# A nanobody against the helical face of a Corallincola Hpt domain

A histidine gives Hpt domains their name, serving as the carrier of a phosphoryl group in signaling relays. The target here was an Hpt domain-containing protein from Corallincola, and the site was a helical surface that included a histidine alongside leucines, threonines and acidic residues.

Target sequence: MNTSCLSEETLEKLLADTGIALWPQLRTCFIDEAQSRVEALSNCSNDRQLLLRESHTLCTSGATFGAIVLSECAGRIEGLALAGSPEEINELIAQLERLWQQTQSELLAYQPKEP

Starting nanobody (VHH): QVQLVESGGGLVQAGDSLRLSCAASGRTGRRYLSAWFRQAPGKEREFVAAILLTYGDTYYADSVRGRFTISKDNAKNTVNLRMNSLKSEDTAIYYCAAFVLDADGDGPGGPFKFYWGQGTQVTVSS

Nothing was measured in a lab: all structures and outcomes came from a computational model.

In the starting pose, the nanobody's framework residues Phe37 and Phe47 lay against target Leu22. Its CDR1 and CDR2 loops met the stretch from target Gln25 to Glu33, while CDR3 reached across to target Thr57, Ser61 and Phe65. Each round made a swap in the nanobody and compared it with the parent sequence, meaning the best design up to that point.

## CDR3 and CDR2 at the polar edges

The first round tried G109D, at a CDR3 glycine that only grazed target Thr57 and Thr60. The swap was computed to be neutral and was not kept. The aspartate just brushed target Thr64, so its charge apparently found no useful partner.

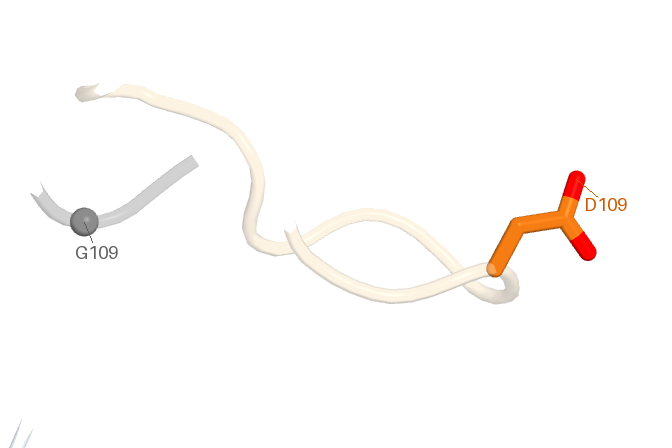
G109D with the old binder laid onto the new pose, the old residue in gray and the new in orange; target residues, blue in close-ups, are too distant to be drawn here. In every panel, a dashed line is a polar contact in that particular model; the description keeps to bonds found in a majority of the models.

Next came Y55R in CDR2, where the tyrosine had made glancing contact with target Asp32. By the model, this variant was more likely to bind, and it became the parent sequence. Arg55 formed a salt bridge with that aspartate, although nanobody Phe114 lost its packing on target Leu26. A long, positively charged side chain probably suited the carboxylate better than a neutral ring had.

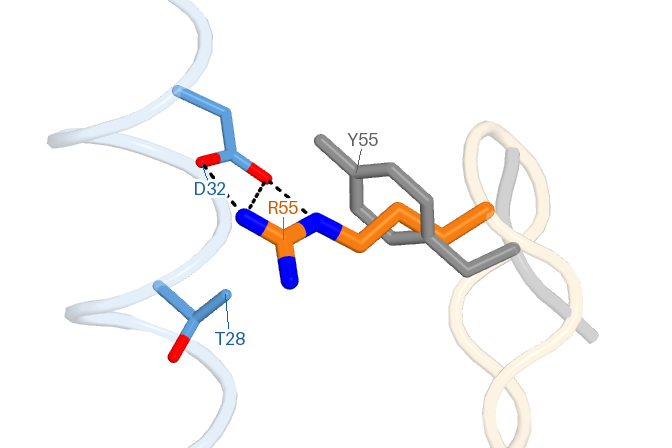
Y55R, shown with target Thr28 and Asp32.

D106S replaced a CDR3 aspartate that had no persistent contact with the target. Predicted binding stayed about level, so the parent sequence stood. The serine skimmed target His56. Elsewhere, nanobody Arg45 and Trp116 gained a salt bridge and a hydrogen bond, respectively, with target Asp17, and nanobody Arg55 settled on target Thr28, while nanobody Phe112 came off target Thr64. These changes evidently added up to no clear benefit.

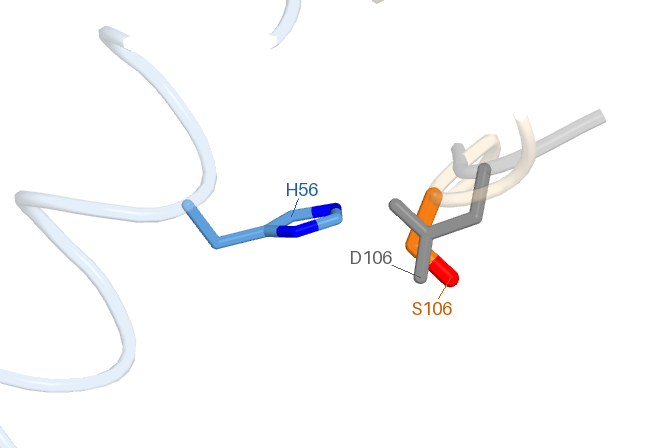
D106S near target His56, with the old binder laid onto the new pose.

## The surface around target Leu22, Gln25 and Cys29

A50F put an aromatic ring at a CDR2 position where alanine had lightly touched target Leu22. It was computed to be unfavorable and was dropped. The phenylalanine reached target Leu26, but the pose shifted, separating nanobody Leu33 from target Gln25 and nanobody Phe114 from target Leu22. The ring likely needed more room than the existing fit allowed.

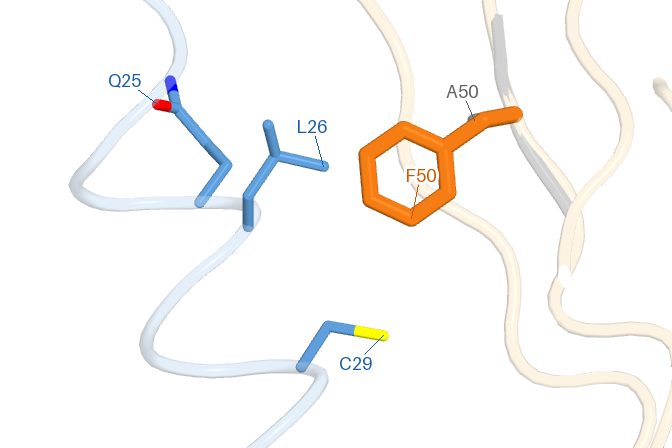
A50F with target Gln25, Leu26 and Cys29, the old binder overlaid on the new pose.

Also in CDR2, L52I changed the branching of a leucine that rested on target Gln25 and Thr28. The model found the variant about as likely to bind as the parent sequence, and leucine stayed. Isoleucine held both contacts and added target Cys29, while nanobody Arg55 picked up target Thr28. Either aliphatic shape seemed adequate for this patch.

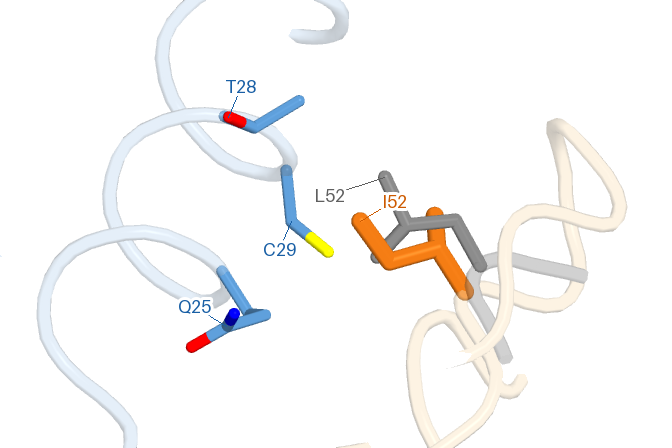
L52I beside target Gln25, Thr28 and Cys29.

L33G removed the side chain of a CDR1 leucine that lay against target Gln25. The result was far less likely to bind, by the model, and was discarded. No reliable pose emerged, so there were no new contacts to read. Losing the leucine plausibly left a gap in the packing against the target helix.

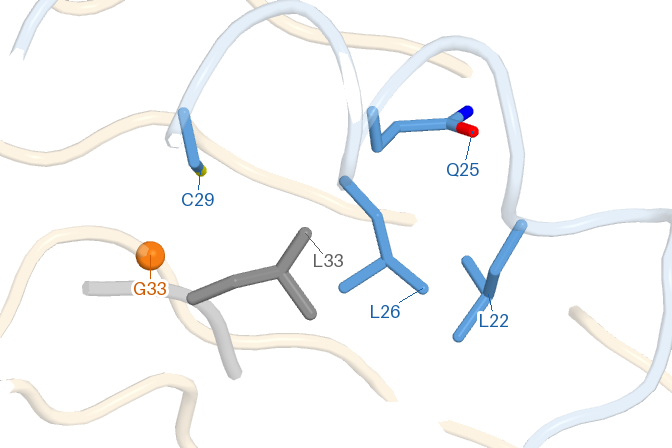
L33G, shown with target Leu22, Gln25, Leu26 and Cys29.

A35Q lengthened a CDR1 alanine that had been just within reach of target Leu22. This swap was computed to be strongly unfavorable and was left behind. The model could not place the variant with confidence. One reasonable reading was that glutamine brought too much bulk and polarity into a tight, hydrophobic space.

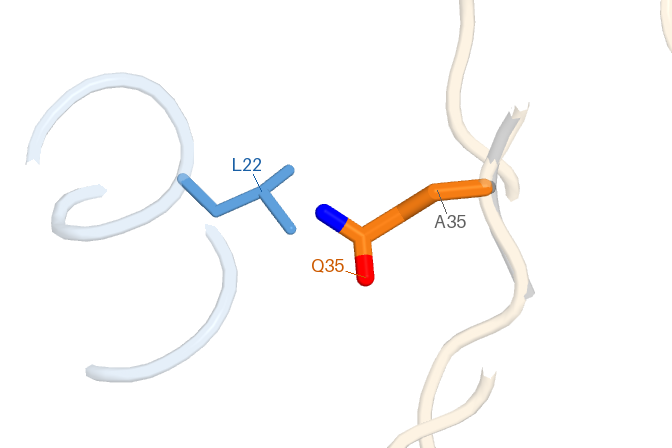
A35Q near target Leu22, with the variant laid onto the earlier design's pose.

A50W returned to the CDR2 alanine that grazed target Leu22. By the model, binding became less likely, and alanine was retained. Tryptophan packed against target Cys29, but the pose moved and nanobody Leu33 again lost target Gln25. Both aromatics tried here had gained a contact while displacing the binder, which suggested that space was limited.

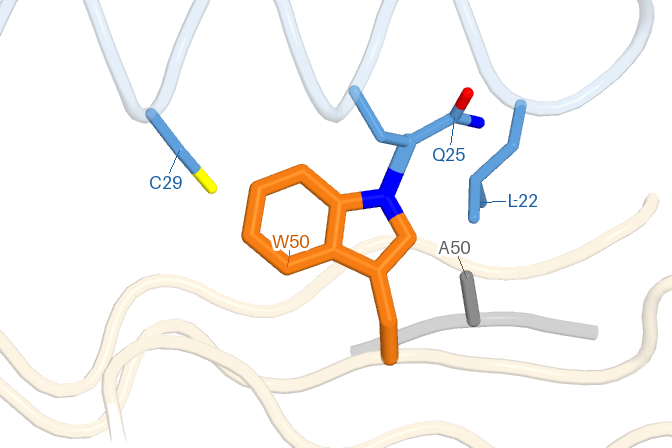
A50W alongside target Leu22, Gln25 and Cys29.

## The middle of CDR3 and the CDR1 contact

G109T introduced a small, branched side chain at a CDR3 glycine that had no consistent target contact in this parent sequence. The computed effect was negligible, and the swap was not adopted. Threonine found no steady partner either. Like aspartate before it, it was probably tolerated because the side chain stayed largely clear of the target.

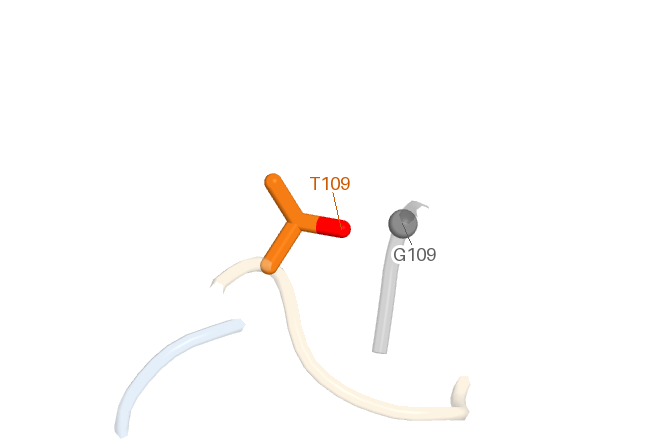
G109T with the old binder laid onto the new pose and no target residue near enough to draw.

In CDR1, L33D exchanged the leucine on target Gln25 for an acidic residue. The model rated it highly unfavorable, leaving the parent sequence unchanged. As with glycine, no dependable pose was found. Neither residue supplied leucine's nonpolar bulk, and burying a carboxylate near target Leu22 and Leu26 may have carried a further cost.

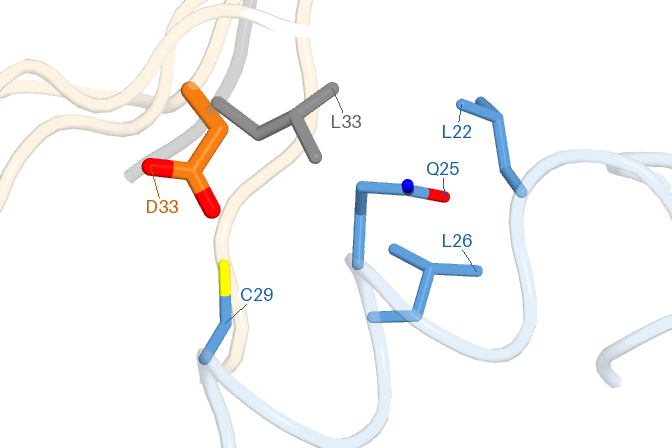
L33D with target Leu22, Gln25, Leu26 and Cys29, the variant overlaid on the earlier design's pose.

D106Y revisited the CDR3 aspartate that lacked a regular target partner. The variant was neither clearly more nor less likely to bind, by the model, so aspartate remained. Tyrosine only brushed target Arg53 and His56, and nanobody Arg55 gained packing on target Thr28. With acidic, small polar and aromatic residues all faring alike, this position appeared peripheral.

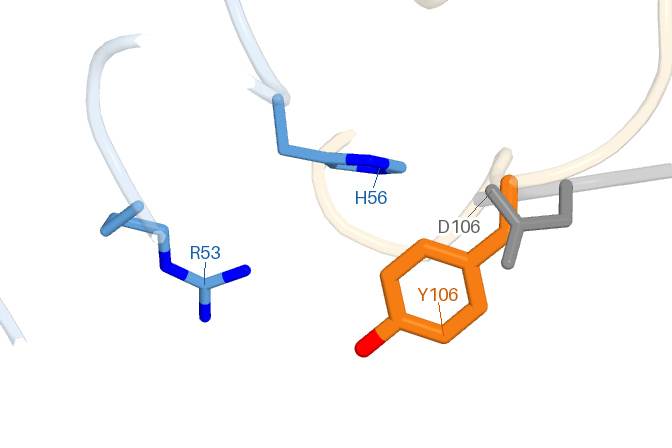
D106Y near target Arg53 and His56.

## Across the helices, from target Leu14 to Phe65

F112W enlarged a CDR3 ring that sat on target Ser61, Thr64 and Phe65. It was computed to be favorable and joined Y55R in the parent sequence. Tryptophan kept those contacts, extended to target Cys29 and Glu33, and hydrogen-bonded to target Ser61. Nearby, the backbone of nanobody Gly109 bonded to target Thr64, nanobody Pro111 met target Ser61, and nanobody Phe114 regained target Leu26. The larger indole probably filled the space between the helices more completely.

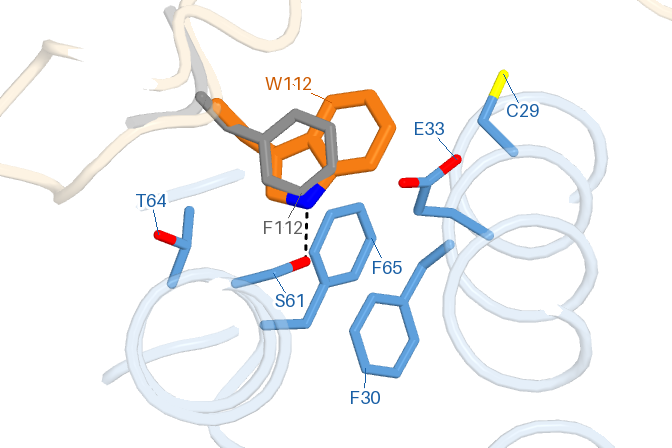
F112W among target Cys29, Phe30, Glu33, Ser61, Thr64 and Phe65.

F114Q replaced the CDR3 ring covering target Thr18, Leu22 and Leu26 with a polar amide. This made the nanobody less likely to bind, by the model, and was not carried forward. Glutamine traded that packing for a hydrogen bond to the backbone of target Leu14. Nanobody Phe99 moved from target Cys29 and Phe65 to target Thr18 and Leu22, nanobody Leu33 gained target Leu26, and nanobody Leu52 lost target Gln25. The hydrogen bond apparently could not make up for the missing hydrophobic ring.

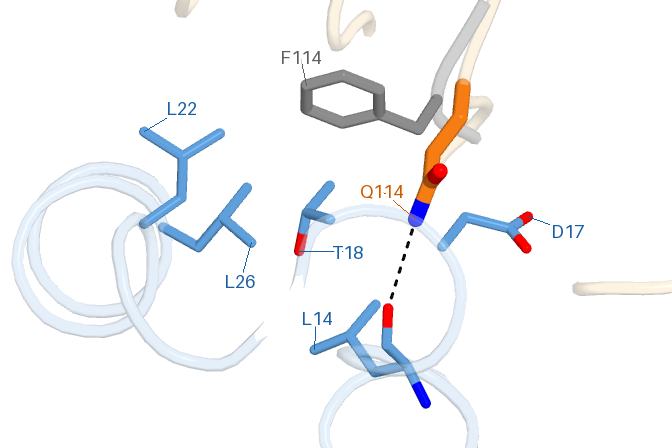
F114Q with target Leu14, Asp17, Thr18, Leu22 and Leu26.

Y32S shortened a CDR1 tyrosine that lay on target Cys29 and Glu33 and hydrogen-bonded to the latter. The prediction hardly moved, and the parent sequence kept its tyrosine. Serine still touched target Cys29 but lost the glutamate, and nanobody Phe114 slipped off target Leu26. The tyrosine's hydrogen bond thus seemed to contribute little, perhaps because water could satisfy the glutamate equally well.

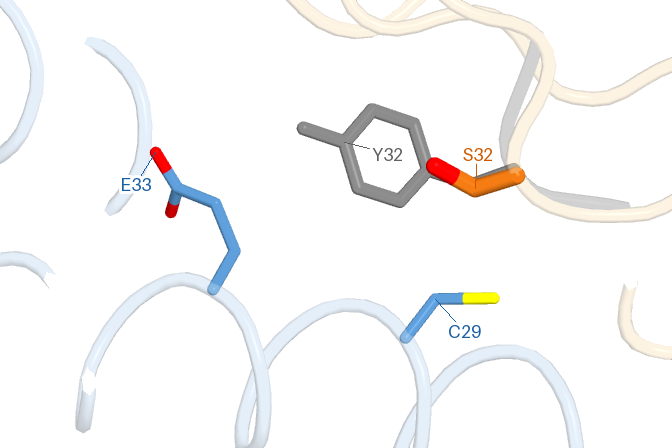
Y32S beside target Cys29 and Glu33.

L33A trimmed the CDR1 leucine, which by then contacted both Gln25 and Cys29 on the target. Binding was far less likely, by the model, and the swap was rejected. Alanine made only marginal contact with target Cys29. Because it added neither aspartate's charge nor glycine's flexibility, the simplest explanation for all three results was the loss of leucine's hydrophobic volume.

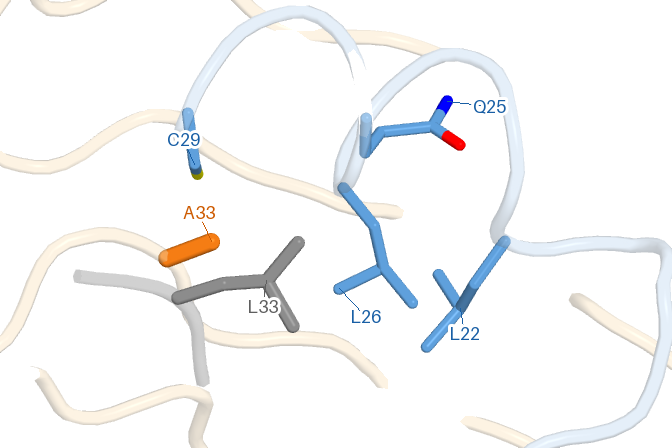
L33A, shown with target Leu22, Gln25, Leu26 and Cys29.

## CDR3 along the target's His56 helix

P108Y changed a CDR3 proline that had made no lasting contact with the target. The swap was computed to be strongly favorable and entered the parent sequence. Tyrosine packed against target Arg53, the backbone of nanobody Gly109 hydrogen-bonded to target Thr57, and target Thr64 received packing from nanobody Pro111 and a backbone hydrogen bond from nanobody Trp112. In exchange, Gly109 gave up its bond to target Thr64, and target Ser61 lost the Pro111 contact and the Trp112 hydrogen bond.

Aromatic rings pair well with arginine's flat, charged end, and removing proline may also have let the loop settle differently along the helix. This round could not separate the two effects.

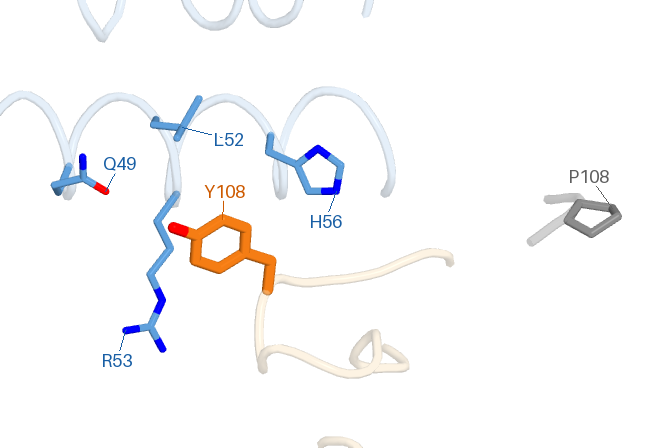
P108Y with target Gln49, Leu52, Arg53 and His56, the old binder laid onto the new pose.

G110D added a carboxylate at a CDR3 glycine that skimmed target Thr57, Thr60 and Ser61. By the model, the variant was much less likely to bind, so glycine stayed. Aspartate made only faint contact with target His56 and Thr60. Nanobody Phe99, Pro111 and Trp112 lost their packing on target Cys29, Thr64 and Phe30, respectively. Nanobody Leu33 gained target Cys29 and Trp112 gained target Thr64, but nanobody Arg30 also came near the like-charged target Arg37. The loop probably ran too close to the helix to accept this side chain, or needed a backbone shape that favored glycine.

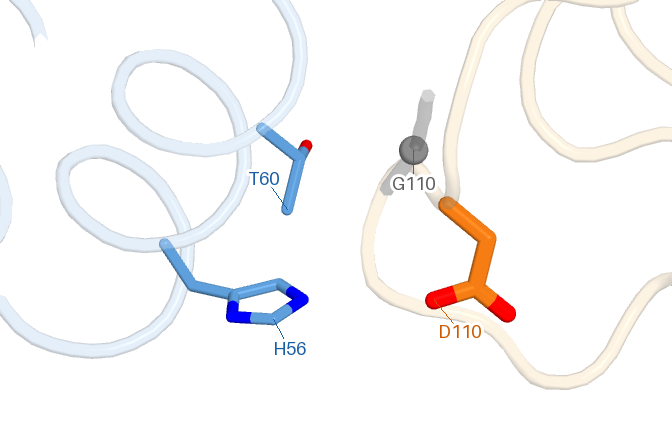
G110D near target His56 and Thr60.

## The base of CDR3

F99L substituted an aliphatic side chain for a ring that touched target Leu14, Leu26, Cys29 and Phe65. It was computed to be very unfavorable and was set aside. Leucine held only target Leu26 and Cys29. Although nanobody Leu33 gained target Cys29, nanobody Phe37, Leu101 and Pro111 came away from target Thr18, Glu33 and Thr64, respectively. Hydrophobicity alone seemed insufficient, with the ring's reach needed to span the patch.

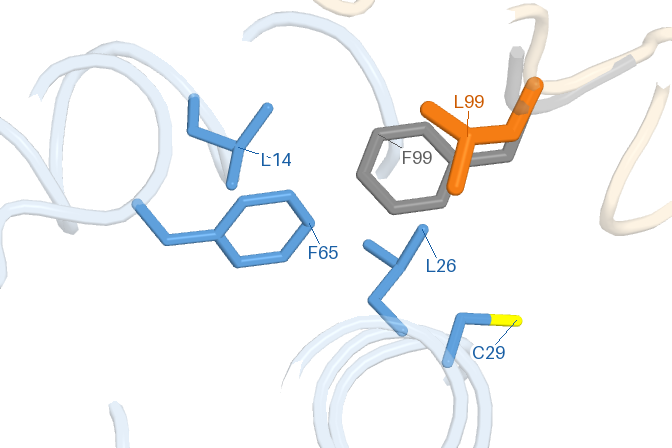
F99L among target Leu14, Leu26, Cys29 and Phe65.

## The interface as a whole

The best design overall carried Y55R, F112W and P108Y. By the model, it was far more likely to bind than the starting nanobody, and its interface was predicted with confidence.

Final sequence: QVQLVESGGGLVQAGDSLRLSCAASGRTGRRYLSAWFRQAPGKEREFVAAILLTRGDTYYADSVRGRFTISKDNAKNTVNLRMNSLKSEDTAIYYCAAFVLDADGDGYGGPWKFYWGQGTQVTVSS

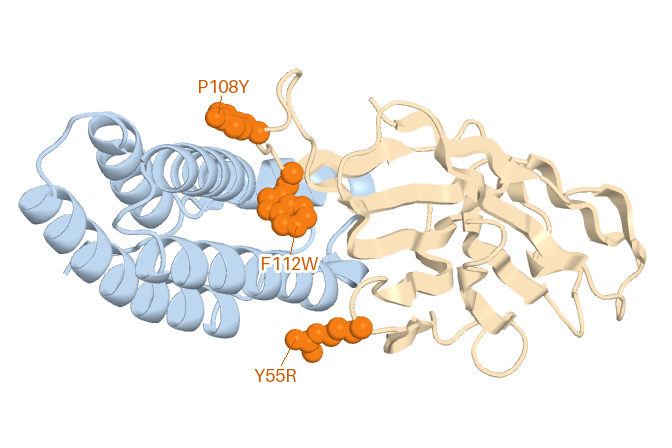
The whole final complex, with the target in pale blue, the binder in pale orange and the side chains changed by Y55R, P108Y and F112W as orange spheres.

The predictions favored a binder that covered the target's hydrophobic center, around Leu22, Leu26, Cys29 and Phe65, with large nonpolar side chains. On the nanobody, that meant leucine at 33, phenylalanine at 99 and 114, and tryptophan at 112. Its framework residues Phe37, Phe47 and Trp116 also packed against the target, though none was varied. At the edges, the model preferred an arginine at nanobody position 55 facing target Asp32 and a tyrosine at 108 against target Arg53, with the neighboring Gly109 backbone hydrogen-bonded to target His56 and Thr57.

Small residues were preferred at nanobody Ala35, Ala50 and Gly110, while the swaps tried at 32, 52, 106 and 109 made little difference. The predictions argued against crowding those small positions, shrinking nanobody Leu33 or Phe99, and trading central hydrophobic packing for polar or charged groups.